# Mutational analysis of a nanobody designed against HscB

The target was the iron-sulfur cluster co-chaperone protein HscB.

Target sequence: MWRGAAGSLRRVWGVPGRPWSSGGNAASESRGTPSCWNCGSQGAPLGGDVLFCSACRALQPPSPEPDFFRLMDCGRSFTVDVRKLQRRYQQLQRQVHPDNFSQKSQTERDFSEQHSTLVNEAYRTLLTPISRGLYLLKLHGMEIPEGTDSGMDMEFLGEIMEVNEKLAEAHSEAATKEIGAFVRAKQKELTEDLAKAFEQGDLQKAKKLLGKMKYFSNLDEKVKIKTTPT

Starting nanobody, numbered sequentially along the chain: EVQLVESGGGLVQPGGSLTLSCAASGFTLSGYVIAWYRQAPGKKRELVAYINEGGGTDYMKSVKGRFTISRDNAKNSVYLQMNSLRAEDTAVYYCAALDMETMPDYWGQGTLVTVSS

Folding the sequences together gives this model.
Amino acid sequence: MWRGAAGSLRRVWGVPGRPWSSGGNAASESRGTPSCWNCGSQGAPLGGDVLFCSACRALQPPSPEPDFFRLMDCGRSFTVDVRKLQRRYQQLQRQVHPDNFSQKSQTERDFSEQHSTLVNEAYRTLLTPISRGLYLLKLHGMEIPEGTDSGMDMEFLGEIMEVNEKLAEAHSEAATKEIGAFVRAKQKELTEDLAKAFEQGDLQKAKKLLGKMKYFSNLDEKVKIKTTPT
Amino acid sequence: EVQLVESGGGLVQPGGSLTLSCAASGFTLSGYVIAWYRQAPGKKRELVAYINEGGGTDYMKSVKGRFTISRDNAKNSVYLQMNSLRAEDTAVYYCAALDMETMPDYWGQGTLVTVSS
């Protein structure tokens, strides 16, 4: 559950029970006639996705309830163009990174940190198939709790434990790399199946596949640790 | 120290029963998928049964209806009740704990079950 707060020139604060994780605030008018927190103009409409006021150019607070797909200029789908995602990420960070606000007011520096944190979170969430799929399930009201695997079955668990045993017994870089190639091939297969499940609207199958993908993601991490100098 | 300890193995006649225990120390089992495996001499290790965090269970075909896996979170333990034992159930039985998030695999040293007349 994500909740945020907005900032304005005369910050709405001191009211308990409204958590702040970002700086979105309501305008002073009841109909959503928003104003810029800094100058009071309509250069930063309430609920708009504007970063800067068009009148005074002050950095606005981030949305209190962000949609990562919308923030990163992507369609709400499992299939995402990763190169376009990366370009959007770089574009946003050039505009909001705290280094660009060192000479600005404390309010704008605070907003820049909030924006940059949110942009990082959105990028990391949408970058990989597993985190993207989990987020997409969350948007449909479904989650896989941490430490629980709803995709478990006898055949799958047997396969996972066999791969874990082979990795534990691997004594050469070549053996470890072979196991890594197997794990990554399985991840690709599951990713393709997951894309099909989302295209078909089969969210229960998508949930099961994501559970399986979490296991292979952990195996891939074990392979990387074993092959990475530390 | 973190470990899993199996117990309850032994010699039993065909048709008999045994209860295997898997107790954890140094960590809490409630967040793990717990599986029982067995390995007979000269054979590959095979998955016998599992119980997930929510209590869902499944079994290999040859033991379904005869074996029951259960979880006692208060004792930080998992059990395998084995009934109607057959000679082919003779094996070293291992328990394992698998956490999807961290993937630390905890394995016990095994407990021997021998079914012989």
């Amino acid at each position: 559950m994500w909740r945020g707060a907005a900032g304005s020139l005369r910050r709405v604060w001191g009211v308990p029970g409204r958590p702040w994780s970002s700086g979105g605030n309501a305008a002073s008018e009841s109909r959503g006639t928003p104003s810029c927190w800094n100058c009071g103009s309509q250069g930063a409409p309430l609920g708009g996705d504007v970063l800067f006021c068009s009148a005074c150019r002050a950095l606005q607070p981030p949305s209190p309830e962000p949609d990562f797909f919308r923030l990163m200029d992507c369609g709400r789908s499992f299939t995402v163009d990763v190169r376009k995602l990366q370009r959007r990420y770089q574009q946003l960070q050039r505009q909001v990174h705290p280094d660009n606000f060192s000479q600005k007011s404390q309010t704008e520096r605070d907003f820049s940190e909030q924006h940059s944190t949110l942009v990082n979170e959105a990028y990391r969430t949408l970058l990989t198939p597993i985190s993207r799929g989990l987020y997409l399930l969350k948007l449909h009201g479904m989650e896989i709790p941490e430490g629980t695997d709803s995709g478990m079955d006898m055949e799958f668990l047997g396969e996972i434990m066999e791969v874990n045993e082979k990795l534990a017994e691997a004594h050469s870089e070549a053996a470890t790399k072979e196991i890594g190639a197997f794990v990554r091939a399985k991840q690709k297969e599951l990713t393709e199946d997951l894309a099909k499940a989302f295209e078909q609207g089969d969210l229960q199958k998508a949930k099961k596949l994501l559970g399986k993908m979490k296991y292979f993601s952990n195996l891939d991490e074990k392979v990387k640790i074993k092959t990475t100098p530390t | 120290e973190v470990q899993l300890v199996e117990s309850g193995g032994g010699l039993v006649q065909p048709g008999g029963s045994l209860t295997l225990s898997c107790a954890a120390s140094g960590f809490t089992l409630s967040g793990y998928v717990i599986a029982w495996y067995r390995q007979a001499p000269g054979k590959k290790r095979e998955l016998v049964a599992y119980i997930n965090e929510g209590g869902g269970t499944d079994y290999m075909k040859s033991v379904k209806g005869r074996f029951t896996i259960s979880r006692d979170n208060a004792k930080n333990s998992v059990y395998l009740q084995m009934n109607s034992l057959r000679a082919e159930d003779t094996a070293v039985y291992y328990c394992a704990a698998l956490d999807m998030e961290t993937m630390p695999d905890y394995w016990g040293q095994g407990t021997l079950v021998t079914v012989s007349s």

All structures and binding effects described here were computed and would need experiments to confirm them.

## The CDR loops

The starting design served as the first template. Mutant 1 combined G55D in CDR2, where glycine had no stable target contact, with M100L in CDR3, where methionine lay against target G211 and Y215. Predicted binding was essentially unchanged, and neither mutation was kept. D55 found no steady partner, while L100 rested on target M152, apparently trading one nonpolar contact for another.

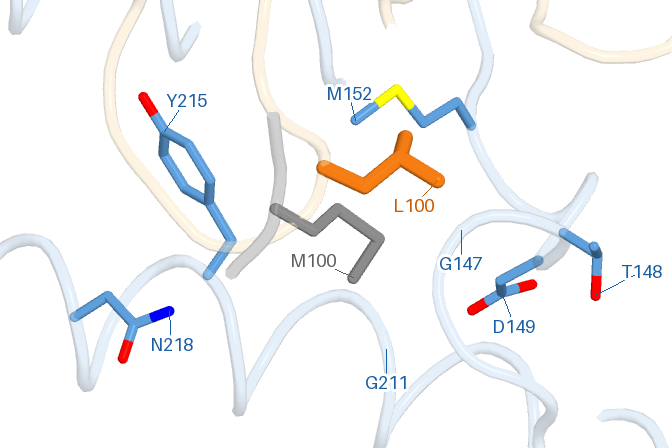
M100L near target M152, G211 and Y215, with the old side chain in gray, the new one in orange and target residues in blue. Throughout, dashed lines are the polar contacts of just the one model drawn; the text follows the consensus of the predictions, so the two can differ.

Mutant 2 carried Y59V in CDR2 and T102N in CDR3, replacing residues that only grazed target M154 and N218, respectively. By the model, it was far less likely to bind. It could not be placed reliably on the target, a result that such marginal contacts did not explain.

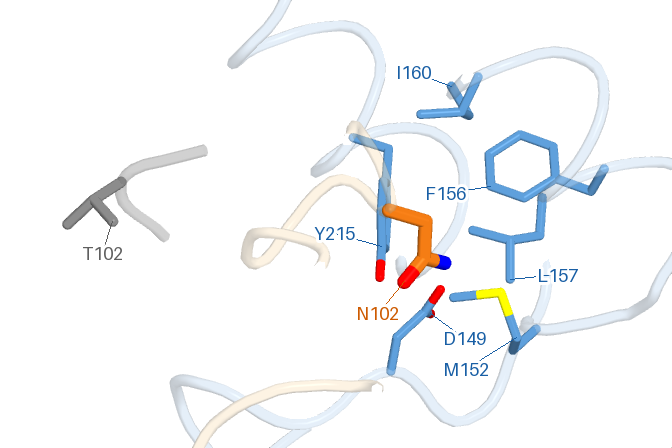
T102N, with the mutant overlaid on the template's pose, near target M152, F156 and Y215.

In mutant 3, G31E changed a CDR1 glycine with no lasting contact, and D99P changed a CDR3 aspartate that brushed target N218. Predicted binding was reduced, and no dependable binding mode emerged. Proline may have restricted the CDR3 backbone, but its effect could not be separated from that of the added charge.

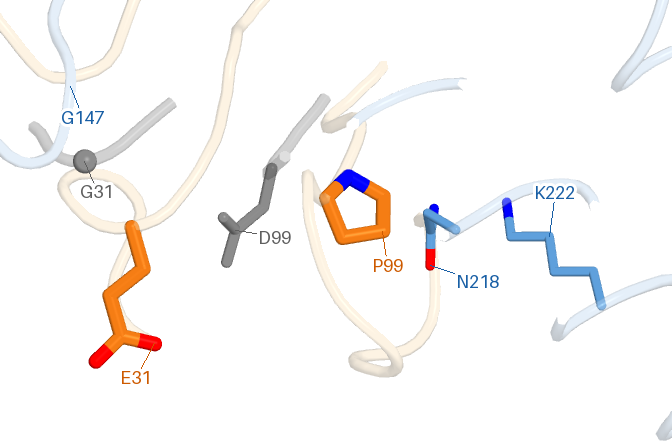
D99P and G31E, shown with target G147, N218 and K222.

## CDR2 and the CDR3 contacts with the target helices

Mutant 4 paired E53P in CDR2 with D105N in CDR3. E53 had rested against target T148, and D105 had formed a salt bridge with target K222. The pair improved predicted binding, and this mutant became the template. P53 only skimmed target G147 and D149, N105 settled against target N164, and the backbone of binder E101 gained a hydrogen bond to target N218. Removing negative charge plausibly suited a site bearing the acidic E146, D149, D153 and E165, even at the cost of a salt bridge.

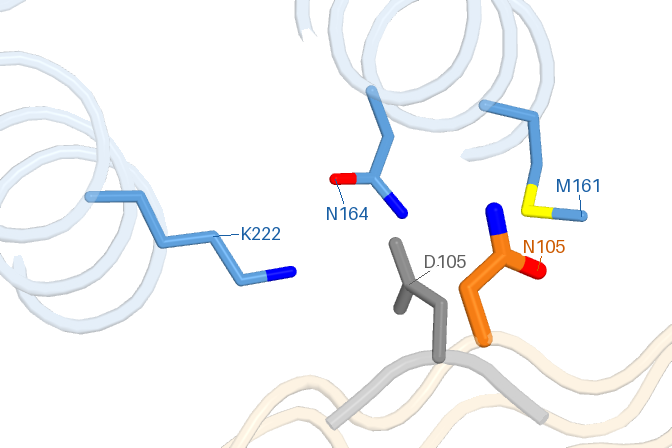
D105N beside target M161, N164 and K222.

Mutant 5 carried M100L alone. In this template, M100 touched target M152, I160 and Y215, and its backbone hydrogen-bonded to target N218. The model found binding about as likely as before, so methionine stayed. L100 retained the Y215 contact, which may have been enough at this position.

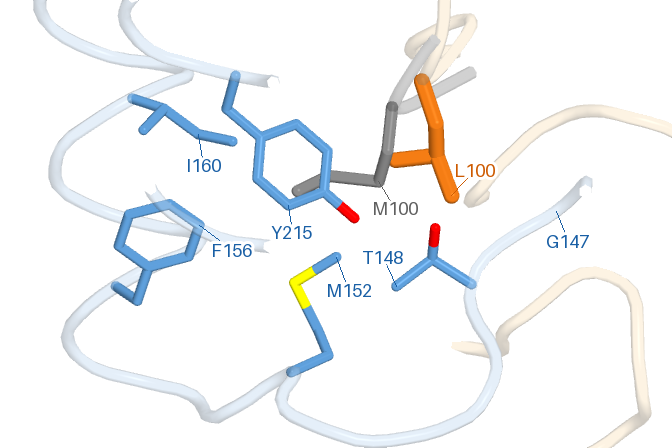
M100L among target M152, I160 and Y215.

Mutant 6 introduced L98F and M103R into CDR3. L98 had lightly touched target L157, I160 and M161, whereas M103 lay against target Y215, N218, L219 and K222, with a backbone hydrogen bond to K222. This combination reduced predicted binding. F98 reached M161, but R103 kept only a glancing contact with K222. A positive charge beside that lysine was probably unfavorable, although the bulk of phenylalanine could also have contributed.

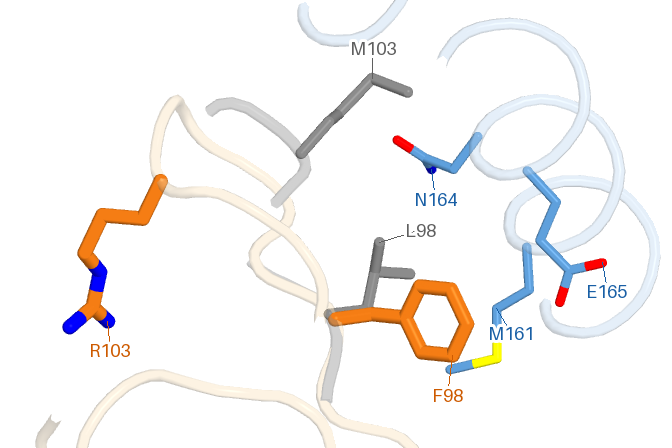
M103R and L98F, with the template overlaid on the mutant's pose, near target M161, N164 and E165.

Mutant 7 combined D58E, at a CDR2 position against target M154, with N105D, which restored the starting aspartate where asparagine met target N164. Predicted binding fell sharply, and the model gave no reliable complex. The restored charge or the longer acid beside M154 could have been responsible, though the starting design had accommodated D105.

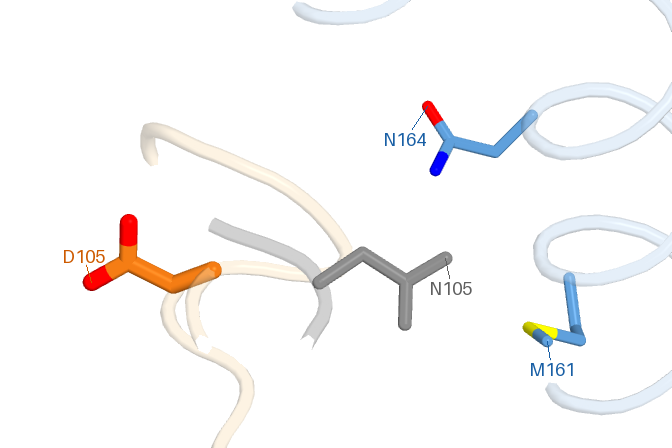
N105D next to target M161 and N164.

In mutant 8, D58N neutralized the side chain against target M154, and L98V shortened the one loosely touching target L157, I160 and M161. The mutant was more likely to bind, by the model, and both mutations were carried forward. N58 stayed on M154, and V98 made firmer contact with M161. Binder N105 gained hydrogen bonds to target E165 and the M161 backbone, while losses included the salt bridge from binder R45 to E165. Lower negative charge, a better fit at position 98, or both may have accounted for the gain.

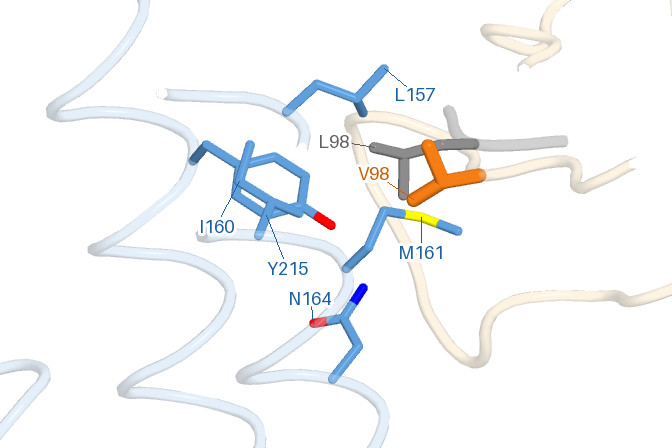
L98V facing target L157, I160 and M161.

Mutant 9 contained P53S and M103D. P53 had just reached target G147, and M103 now contacted target L167, L219 and K222. Predicted binding held roughly steady, leaving the template as it was. S53 hydrogen-bonded to target D149, and D103 formed a salt bridge with K222. These polar gains may have offset the loss of methionine's nonpolar contacts.

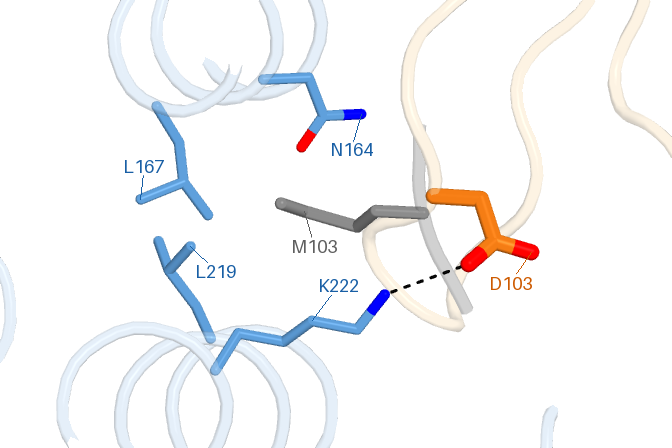
M103D with target L167, L219 and K222.

## The hydrophobic surface from target M152 to M161

Mutant 10 carried only V98Q, replacing the valine against target M161. Predicted binding was greatly reduced, with no trustworthy placement of the nanobody. The longer, polar glutamine probably fitted poorly against a nonpolar helix face that offered its amide few hydrogen-bond partners.

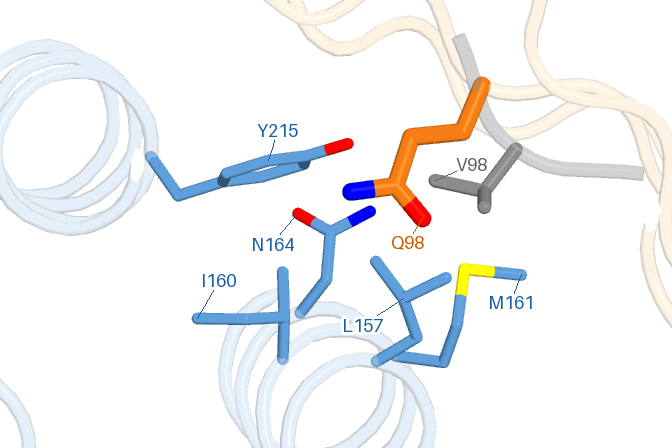
V98Q opposite target L157, I160 and M161.

Mutant 11 changed CDR2 through Y50N and N58I. Y50 had spanned target M152, D153, M154 and L157 and hydrogen-bonded to the M152 backbone, while N58 touched M154. The model judged binding much less likely. I58 contacted D153 and M154, but N50 retained only L157. Loss of the tyrosine's broad ring and its hydrogen bond was the likelier cause, although neither mutation was tested alone.

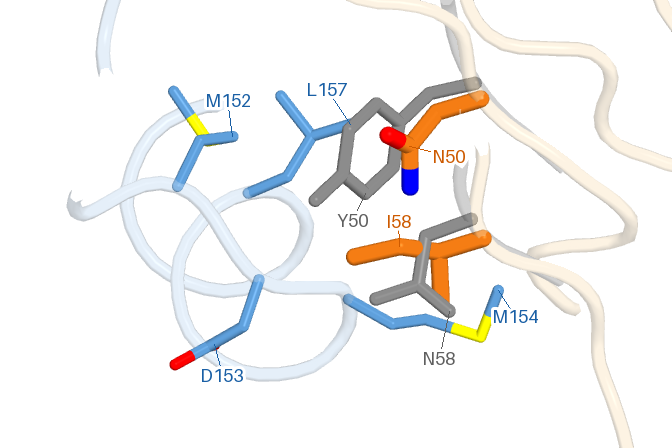
Y50N and N58I against target M152, D153, M154 and L157.

Mutant 12 applied M100L to the current template, in which methionine still met target M152, I160 and Y215. There was no appreciable change in predicted binding, and the mutation was not retained. Leucine lost I160 but preserved the other contacts and the backbone hydrogen bond to target N218, suggesting that either hydrophobic side chain could serve.

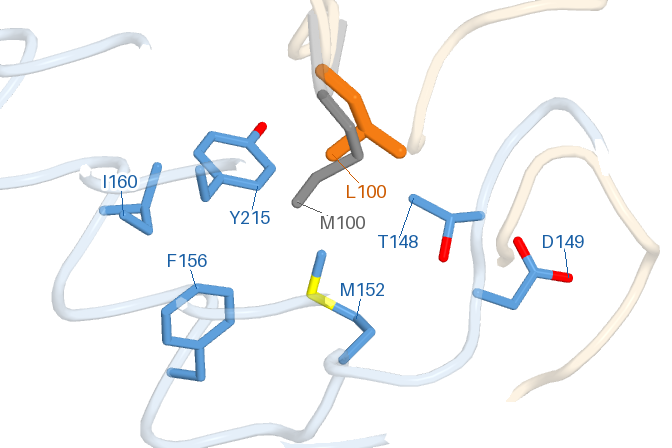
M100L beside target M152, F156, I160 and Y215.

Mutant 13 joined the same M100L mutation to P53E, where proline lay at the edge of contact with target G147. Predicted binding was again about the same, and the template stood. E53 likewise only grazed G147, and L100 touched target D149, M152 and Y215. Tolerance of the original glutamate hinted that D105N had mattered more in mutant 4, although the templates differed.

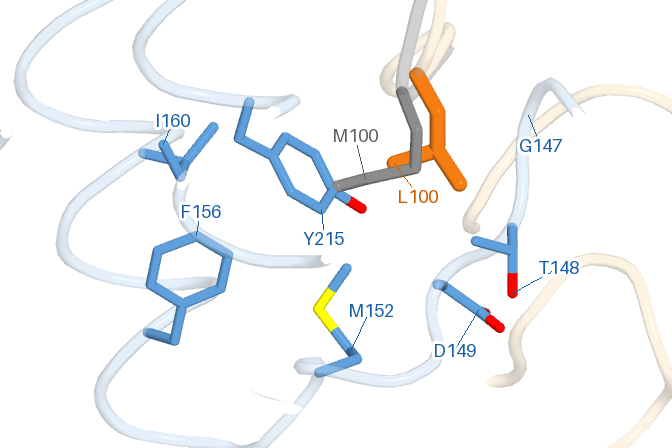
M100L near target D149, M152 and Y215.

## The second half of CDR3

In mutant 14, N105Q lengthened an amide that rested on target M161 and N164 and hydrogen-bonded to N164, E165 and the M161 backbone. Predicted binding improved, making this the new template. Q105 kept those interactions except the bond to E165, which regained its salt bridge with binder R45. Binder M103 added contacts with target I160 and Y215, while binder W107 lost its M161 contact and its hydrogen bond to E165. The extra methylene may have let the amide hold the helix while neighboring residues settled more favorably.

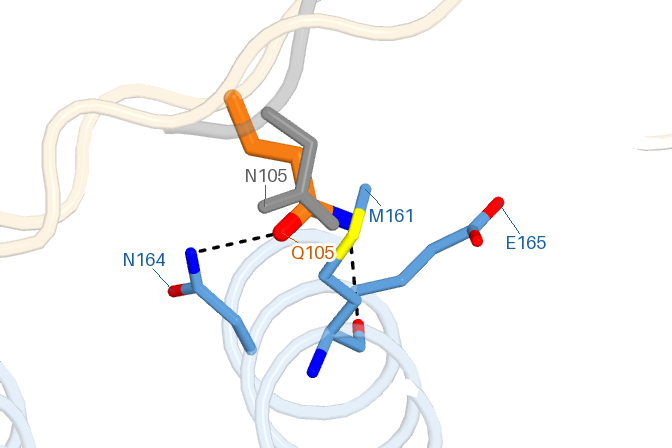
N105Q alongside target M161, N164 and E165.

Mutant 15 carried T102Q, at a threonine in only faint contact with target K222. It was far less likely to bind, by the model, which produced no credible complex. Direct contacts did not account for this. Because mutant 2 had also replaced T102 with an amide and fared similarly, the β-branched threonine may have supported the shape of CDR3.

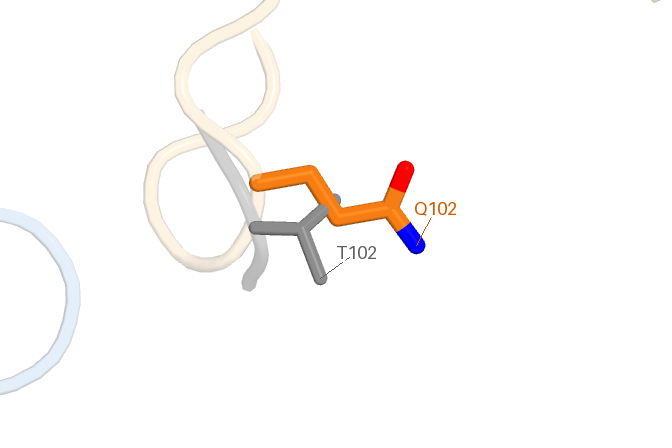
T102Q, with the mutant overlaid on the template's pose and no target residue near enough to be drawn.

## The interface as a whole

The best design was mutant 14, which differed from the start by E53P, D58N, L98V and D105Q. Its predicted binding was greatly improved over the starting design, and its interface was modelled with confidence.

Final sequence: EVQLVESGGGLVQPGGSLTLSCAASGFTLSGYVIAWYRQAPGKKRELVAYINPGGGTNYMKSVKGRFTISRDNAKNSVYLQMNSLRAEDTAVYYCAAVDMETMPQYWGQGTLVTVSS

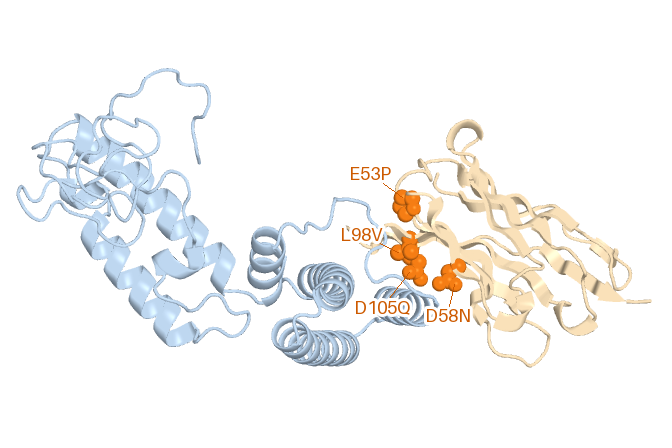
The final complex, with the target in pale blue, the binder in pale orange and the side chains that differ from the start as orange spheres.

The predictions favored a binder that covered target M152, M154, L157 and M161 with aromatic and aliphatic side chains. These were tyrosine at position 50 and a compact nonpolar residue at 98, supported by binder V33, Y37 and L47, which were never varied. Toward target Y215 and L219, binder position 100 accepted methionine or leucine, and methionine suited 103, where aspartate was also tolerated alongside P53S.

Neutral amides were favored at binder position 105, especially glutamine against target M161 and N164, and possibly at 58, which was changed only together with other positions. Position 53 was permissive, whereas 102 was best left as threonine. The predictions argued against glutamine at 98 or 102 and, less certainly because the mutations came in pairs, against removing Y50, placing arginine at 103 or proline at 99, and putting acidic residues at 58 and 105.